Designing a nanobody against a HIT family protein

The target is a HIT family protein from Bacteria candidate phyla: MASIFSRIIAGEIPSYKIYEDELVYAFLDIHPLTPGHTLLIPKIEEPYFANLPQNYASALMLTAQKLAQALDRATGCKRTQLMIAGRDVPHTHLHLIPSNSMHDLRKEETLNLTPEEMKEIQSQILSFL

The starting nanobody, numbered sequentially along its chain: QVQLQESGGGLVQAGGSLRLSCAASGSIYKDYVMGWYRQAPGKEREFVATIMDPSLTNYADSVKGRFTISRDNAKNTVYLQMNSLKPEDTAVYYCAVFPLFGLRFDDENLYWGQGTQVTVSS

Nothing here was tested in a lab: all structures and effects on binding are a model's predictions.

The first variant changes the binder's P to S at position 54 and T to P at 57, both in CDR2, and L to D at 110 in CDR3. P54 has no steady contact, while T57 and L110 only graze the target's P14 and M1, respectively. The result is a predicted loss, so the starting design stays. The model cannot place the variant confidently. The old contacts explain little, though proline at 57 may strain the CDR2 backbone.

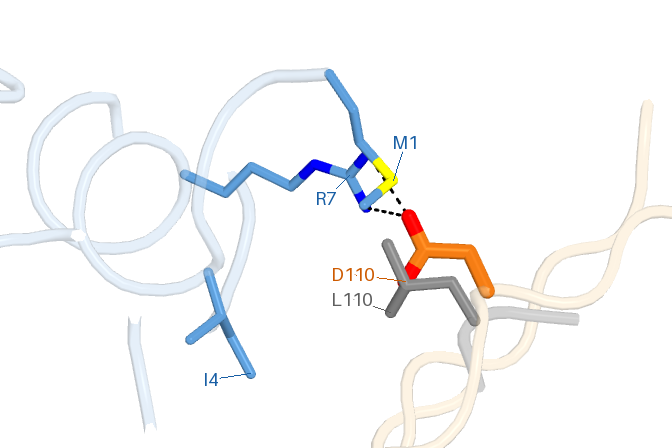
L to D at position 110 near the target's M1, I4 and R7, with the old side chain gray, the new one orange and target residues blue. Here and below, any dashes link polar atoms that lie close in one sampled model; the discussion ignores those that don't recur across predictions.

Next come three CDR3 mutations: F to I at position 98, L to R at 103 and D to G at 107. F98 rests on the target's R7 and I13, L103 lies against its L33, H37 and H95, and D107 has no steady partner. This variant is predicted to bind better and becomes the best design so far. I98 keeps only I13, and R103 and G107 make no lasting contact. Elsewhere, the binder's D31 and F101 reach the target's I30 and L110 reaches its R7, while M52 loses its contacts. The benefit may come from the loop settling differently.

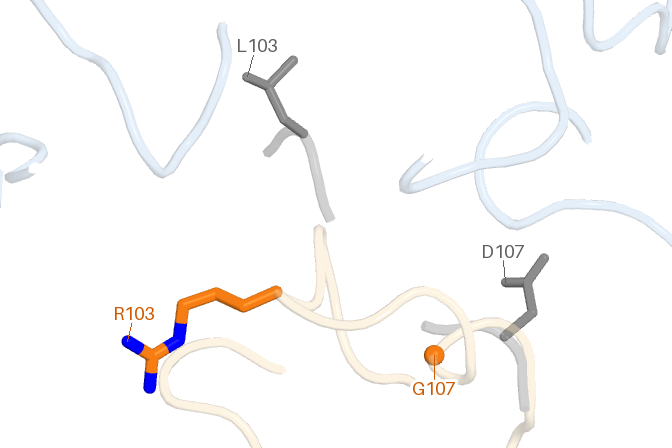
L to R at position 103 and D to G at 107, with the old binder laid onto the new pose.

From there, D becomes E at position 53 and L becomes I at 110. D53 hydrogen-bonds to the target's Y16 and packs against its P115, and L110 leans on its R7. Predicted binding is about the same, and neither mutation is kept. I110 still meets R7, whereas the longer E53 loses both partners, suggesting that those contacts are dispensable.

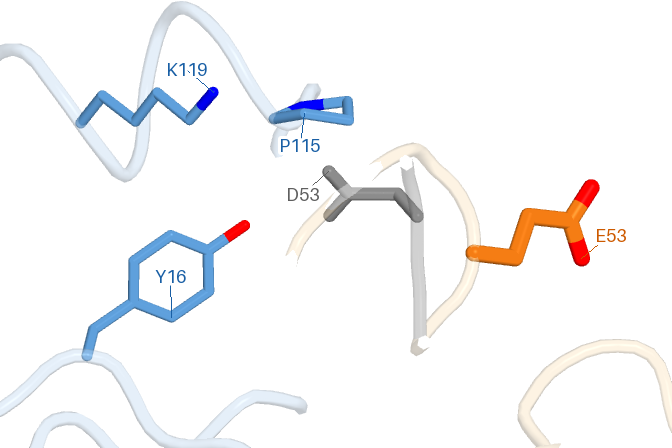
D to E at position 53, beside the target's Y16, P115 and K119.

The next variant has V to P at position 33 in CDR1, plus T to N at 50, L to Q at 56 and N to D at 58 in CDR2. All four old residues touch the target's P14. T50 also hydrogen-bonds to the backbone of its E12, N58 does so at G11, and L56 covers S15 and Y16. The predicted loss is large, and all four are dropped. No reliable pose emerges, plausibly because so much of the fit around P14 is disturbed at once.

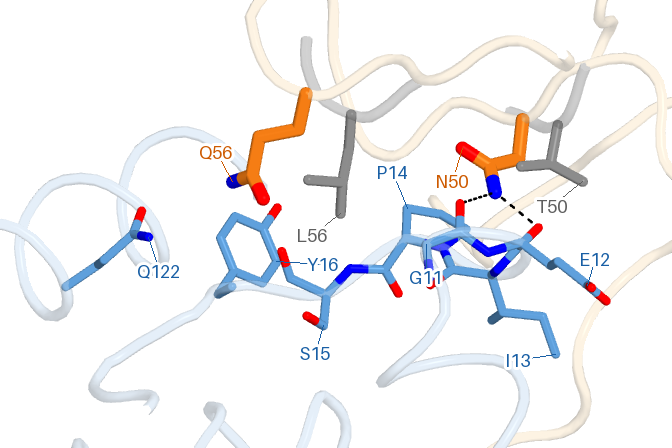
T to N at position 50 and L to Q at 56, along the target's G11 to Y16.

Two of those sites change again, with V to H at position 33 and T to I at 50. Both old residues sit against the target's P14, and T50 bonds to its E12 backbone. This variant is expected to be a much weaker binder and is set aside. It has no dependable pose. Isoleucine lacks threonine's hydroxyl and histidine is bulkier than valine, so either could spoil a close fit.

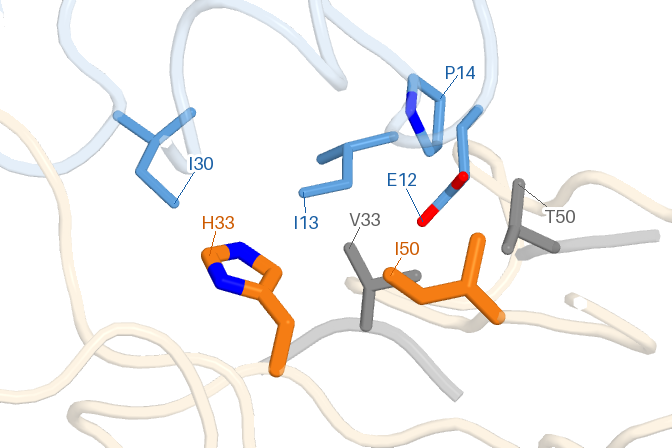
T to I at position 50 and V to H at 33, with the target's E12, I13, P14 and I30.

In CDR3, F changes to Y at position 101 and E to A at 108. F101 packs among the target's F5, I30, H31 and L39, while E108 only brushes its M1. Predicted binding holds level, so the best design so far stands. Y101 retains just H31, and A108 still brushes M1. The broader packing of F101 apparently adds little.

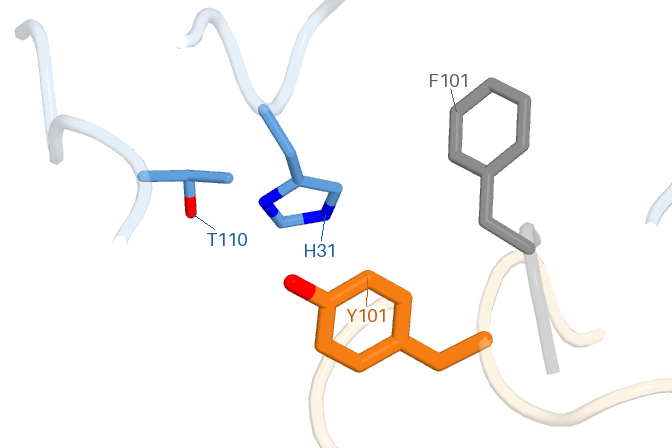
F to Y at position 101 near the target's H31 and T110, with the old binder laid onto the new pose.

Another variant combines P to S at position 54, N to S at 58, F to G at 105 and D to L at 106. N58 bonds to the target's G11 backbone and touches its P14, and F105 lies on its R87 and D88. The other two have no steady contact. This is a predicted gain, and all four carry forward. S54 now packs on the target's P115, S58 preserves the backbone bond, and the binder's M52 regains P14. G105 gives up its contacts and L106 hardly touches the target. Small polar residues may seat CDR2 better, though no single mutation can be credited.

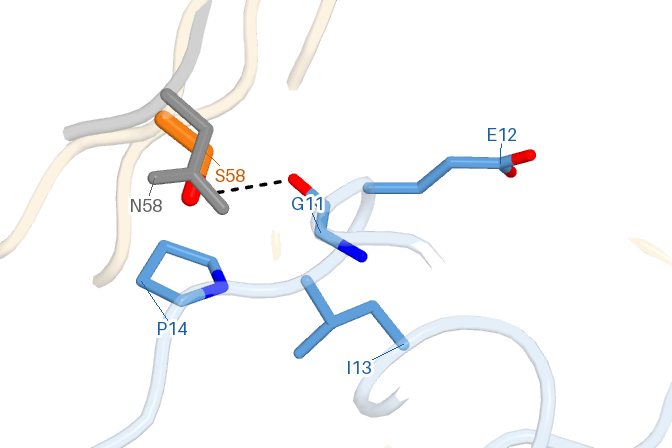
N to S at position 58, beside the target's G11 to P14.

Next are V to R at position 33, M to L at 52 and G to H at 102. V33 now only skims the target's I13 and P14, M52 packs on its P14 and I30, and G102 has no steady partner. The variant is predicted to bind far worse and is discarded. Its placement is uncertain. A long, charged arginine may not fit at 33, but the other mutations could contribute.

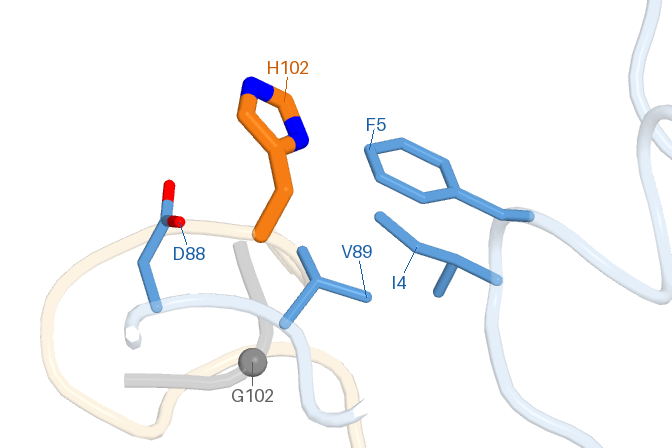
G to H at position 102 near the target's I4, F5, D88 and V89, with the variant laid onto the earlier design's pose.

The following variant has M to V at position 52, F to H at 101, G to F at 102 and L to V at 106. M52 meets the target's P14 and I30, F101 and L106 lightly touch its I4 and P90, respectively, and G102 is free. There is no clear predicted change, and nothing is kept. The pose shifts, and F102 nestles among the target's I4, F5, L39 and V89, with a backbone bond to H95. V52 keeps only P14. The new packing may be offset elsewhere, since added contacts do not guarantee better predicted binding.

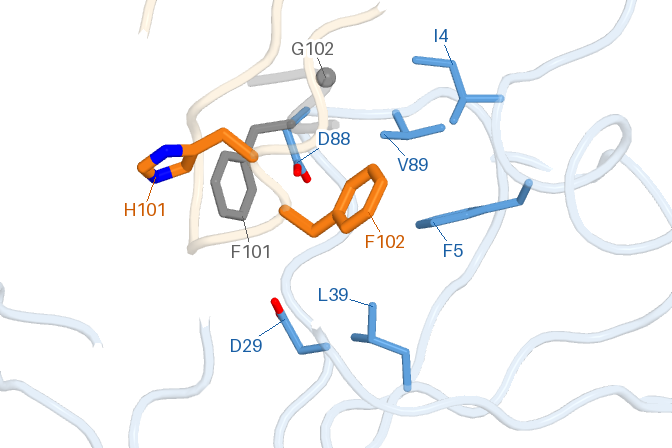
G to F at position 102 and F to H at 101 near the target's I4, F5, L39 and D88, with the old binder laid onto the new pose.

Then L becomes A at position 56, S becomes R at 58 and L becomes M at 106. L56 spans the target's P14, S15 and Y16, S58 bonds to its G11 backbone, and L106 grazes its P90. A predicted loss follows, leaving the best design so far unchanged. A56 reaches only P14, and R58 lies along G11, E12 and P14 without the hydrogen bond. Less nonpolar cover and a missing backbone anchor are both plausible causes.

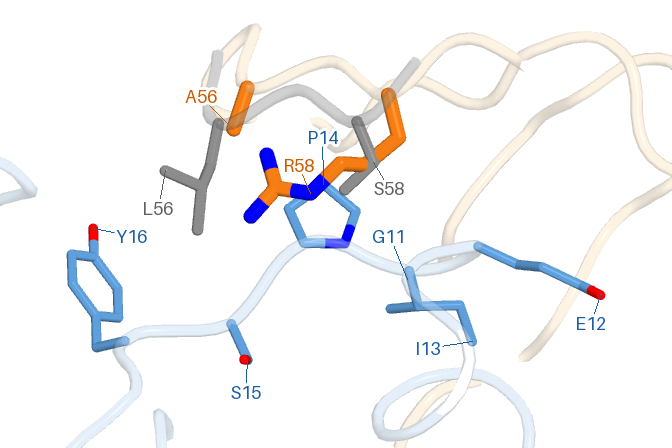
S to R at position 58 and L to A at 56, along the target's G11 to Y16.

Back in CDR3, R changes to Y at position 103 and E to P at 108. R103 makes glancing contact with the target's D88, and E108 has no steady partner. The variant is expected to be a stronger binder and takes over as the best design so far. In a shifted pose, Y103 packs among the target's I8, I13, S15, F27, D29 and I30 and bonds to its P14 backbone, while P108 rests on I4. Burying the aromatic ring may help, as may a proline that stiffens the loop.

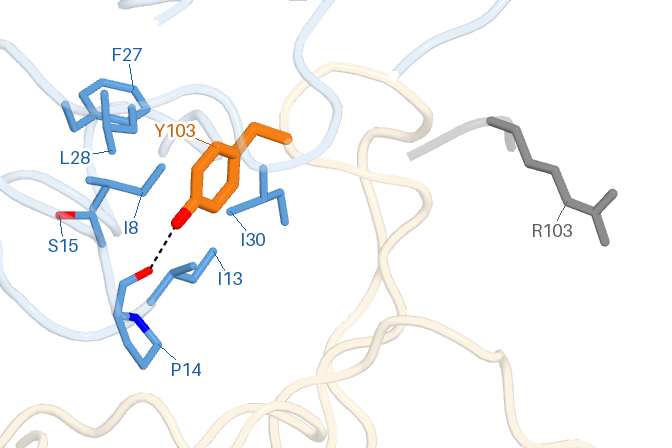
R to Y at position 103 among the target's I8, I13, P14, F27 and I30, with the old binder laid onto the new pose.

The next mutations are K to S at position 30 in CDR1, Y back to R at 103 and L to D at 110. K30 has no steady contact, Y103 fills the site just described, and L110 barely reaches the target's R7. This is a predicted gain, and all three are kept. The pose shifts again: D110 forms a salt bridge with R7, and the binder's I98 packs against the same arginine. S30 and R103 have no lasting partners. The charge pair is the likeliest explanation, and the tyrosine's packing is evidently not essential. S54 and D110 both appeared in the first variant, which casts suspicion on its proline at 57, although the surrounding sequence differs.

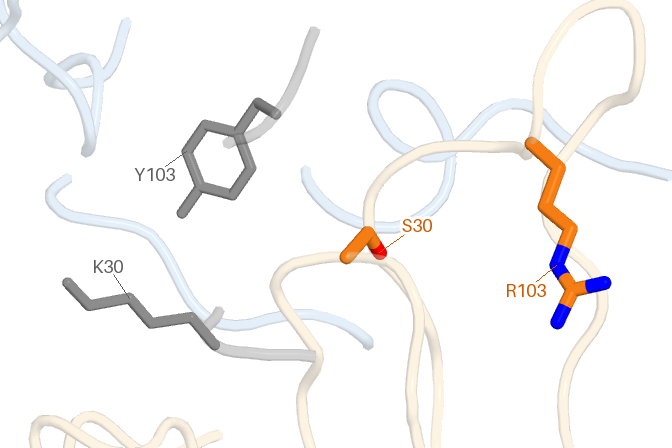
Y to R at position 103 and K to S at 30, with the old binder laid onto the new pose.

On this background, D becomes S at position 31, T becomes Y at 50 and L becomes M at 56. The binder's D31 hydrogen-bonds to the target's H31, T50 holds its E12 backbone, and L56 covers its P14 to Y16. The predicted loss is large, and none is retained. The model finds no convincing pose. Tyrosine may be too big for position 50, and serine may fall short of H31.

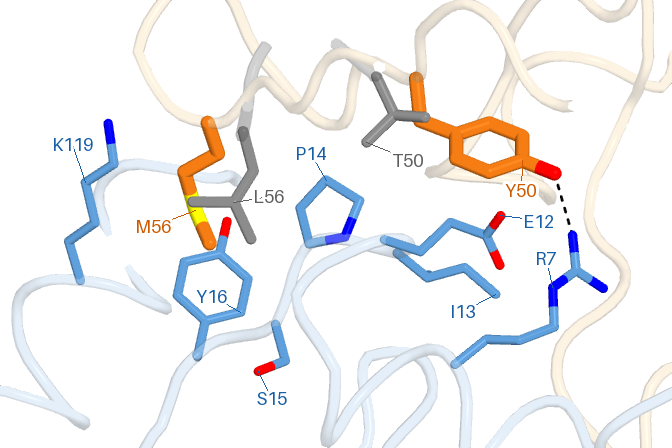
L to M at position 56 and T to Y at 50, near the target's R7 and E12 to Y16.

Another CDR3 pair is L to F at position 100 and D to I at 110. L100 lightly touches the target's I4, I13 and I30, and D110 pairs with its R7. This variant is predicted to bind much worse and is dropped. The pose moves, with F100 on I30 and I110 against R7, while the binder's I98 slips from R7 to I13. Isoleucine cannot form the salt bridge, a likely cost, though the larger ring at 100 may also matter.

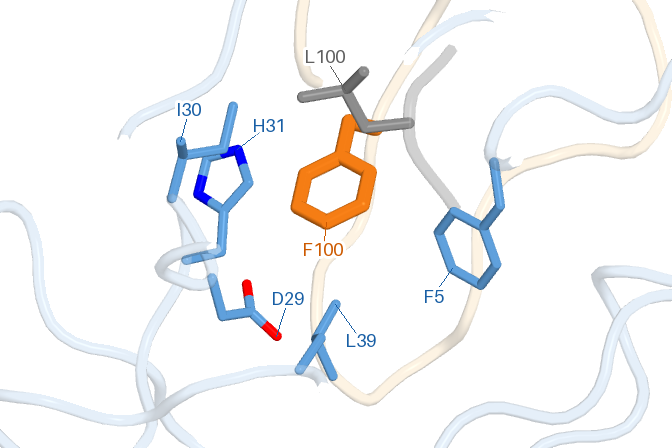
L to F at position 100 near the target's F5, I30, H31 and L39, with the old binder laid onto the new pose.

Next, T changes to E at position 50, L to T at 56, S to K at 58 and P to V at 99. The three CDR2 residues all touch the target's P14, with T50 and S58 bonding to its backbone, and P99 skims its I4. Expected to be a far weaker binder, the variant is not kept. No trustworthy pose appears. Long, charged side chains probably suit the close backbone contacts poorly, and E50 could repel the target's E12.

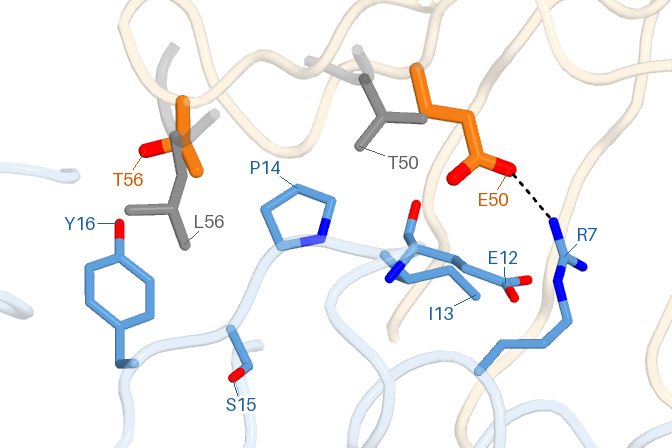
T to E at position 50 and L to T at 56, near the target's R7 and E12 to Y16.

Position 50 then goes from T to K, alongside L to M at 100. T50 bonds to the target's E12 backbone, and L100 brushes its I4, I13 and I30. Again the predicted loss is large and the mutations are dropped. The binder has no confident placement. With either charge at 50 accompanying a loss, size and hydrogen-bond geometry seem more important than charge.

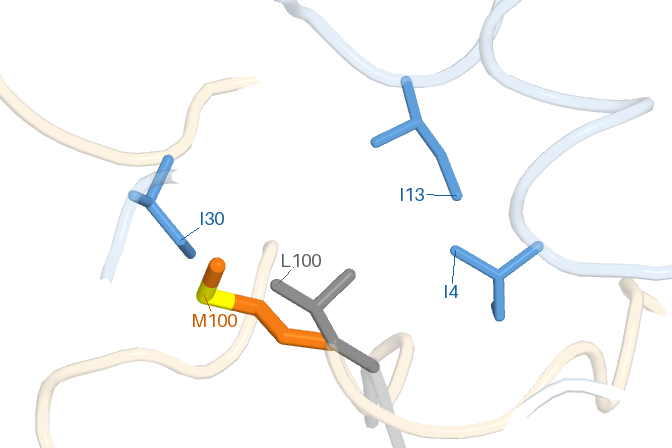
L to M at position 100 near the target's I4, I13 and I30, with the variant laid onto the earlier design's pose.

The best design overall is the variant that introduced S30 and D110 together. It also carries S54, S58, I98, R103, G105, L106, G107 and P108, has a confidently modelled interface, and is predicted to bind far better than the start.

Its sequence is: QVQLQESGGGLVQAGGSLRLSCAASGSIYSDYVMGWYRQAPGKEREFVATIMDSSLTSYADSVKGRFTISRDNAKNTVYLQMNSLKPEDTAVYYCAVIPLFGRRGLGPNDYWGQGTQVTVSS

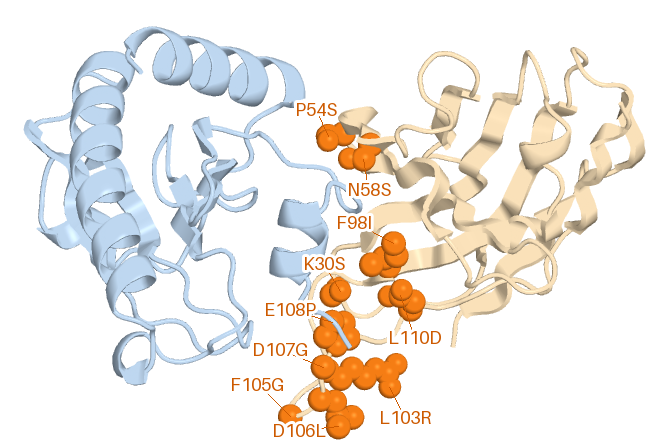
The whole final complex, with the target pale blue, the binder pale orange and side chains that differ from the start as orange spheres.

The predictions favor a binder that fits closely along the target's G11 to Y16 loop. That means small hydrogen-bonding residues facing the backbone, threonine at 50 and serine or asparagine at 58, with nonpolar V33, M52 and L56 around the target's P14. The framework residues Y37 and F47, never varied, cradle the target's E12, and Y37 also bonds to its R7. That arginine appears to want an acidic partner at binder position 110, with I98 packing alongside. The binder's D31 holds the target's H31, while S54 and P108 add contacts with its P115 and I4.

The predictions argue against replacing T50, V33 or L56, putting a charge at 58 or proline at 57, and giving up the aspartate at 110, although each of these changes was tried only alongside others. CDR3 positions 101 to 107 appear more forgiving, and extensive packing there is not required for better predicted binding.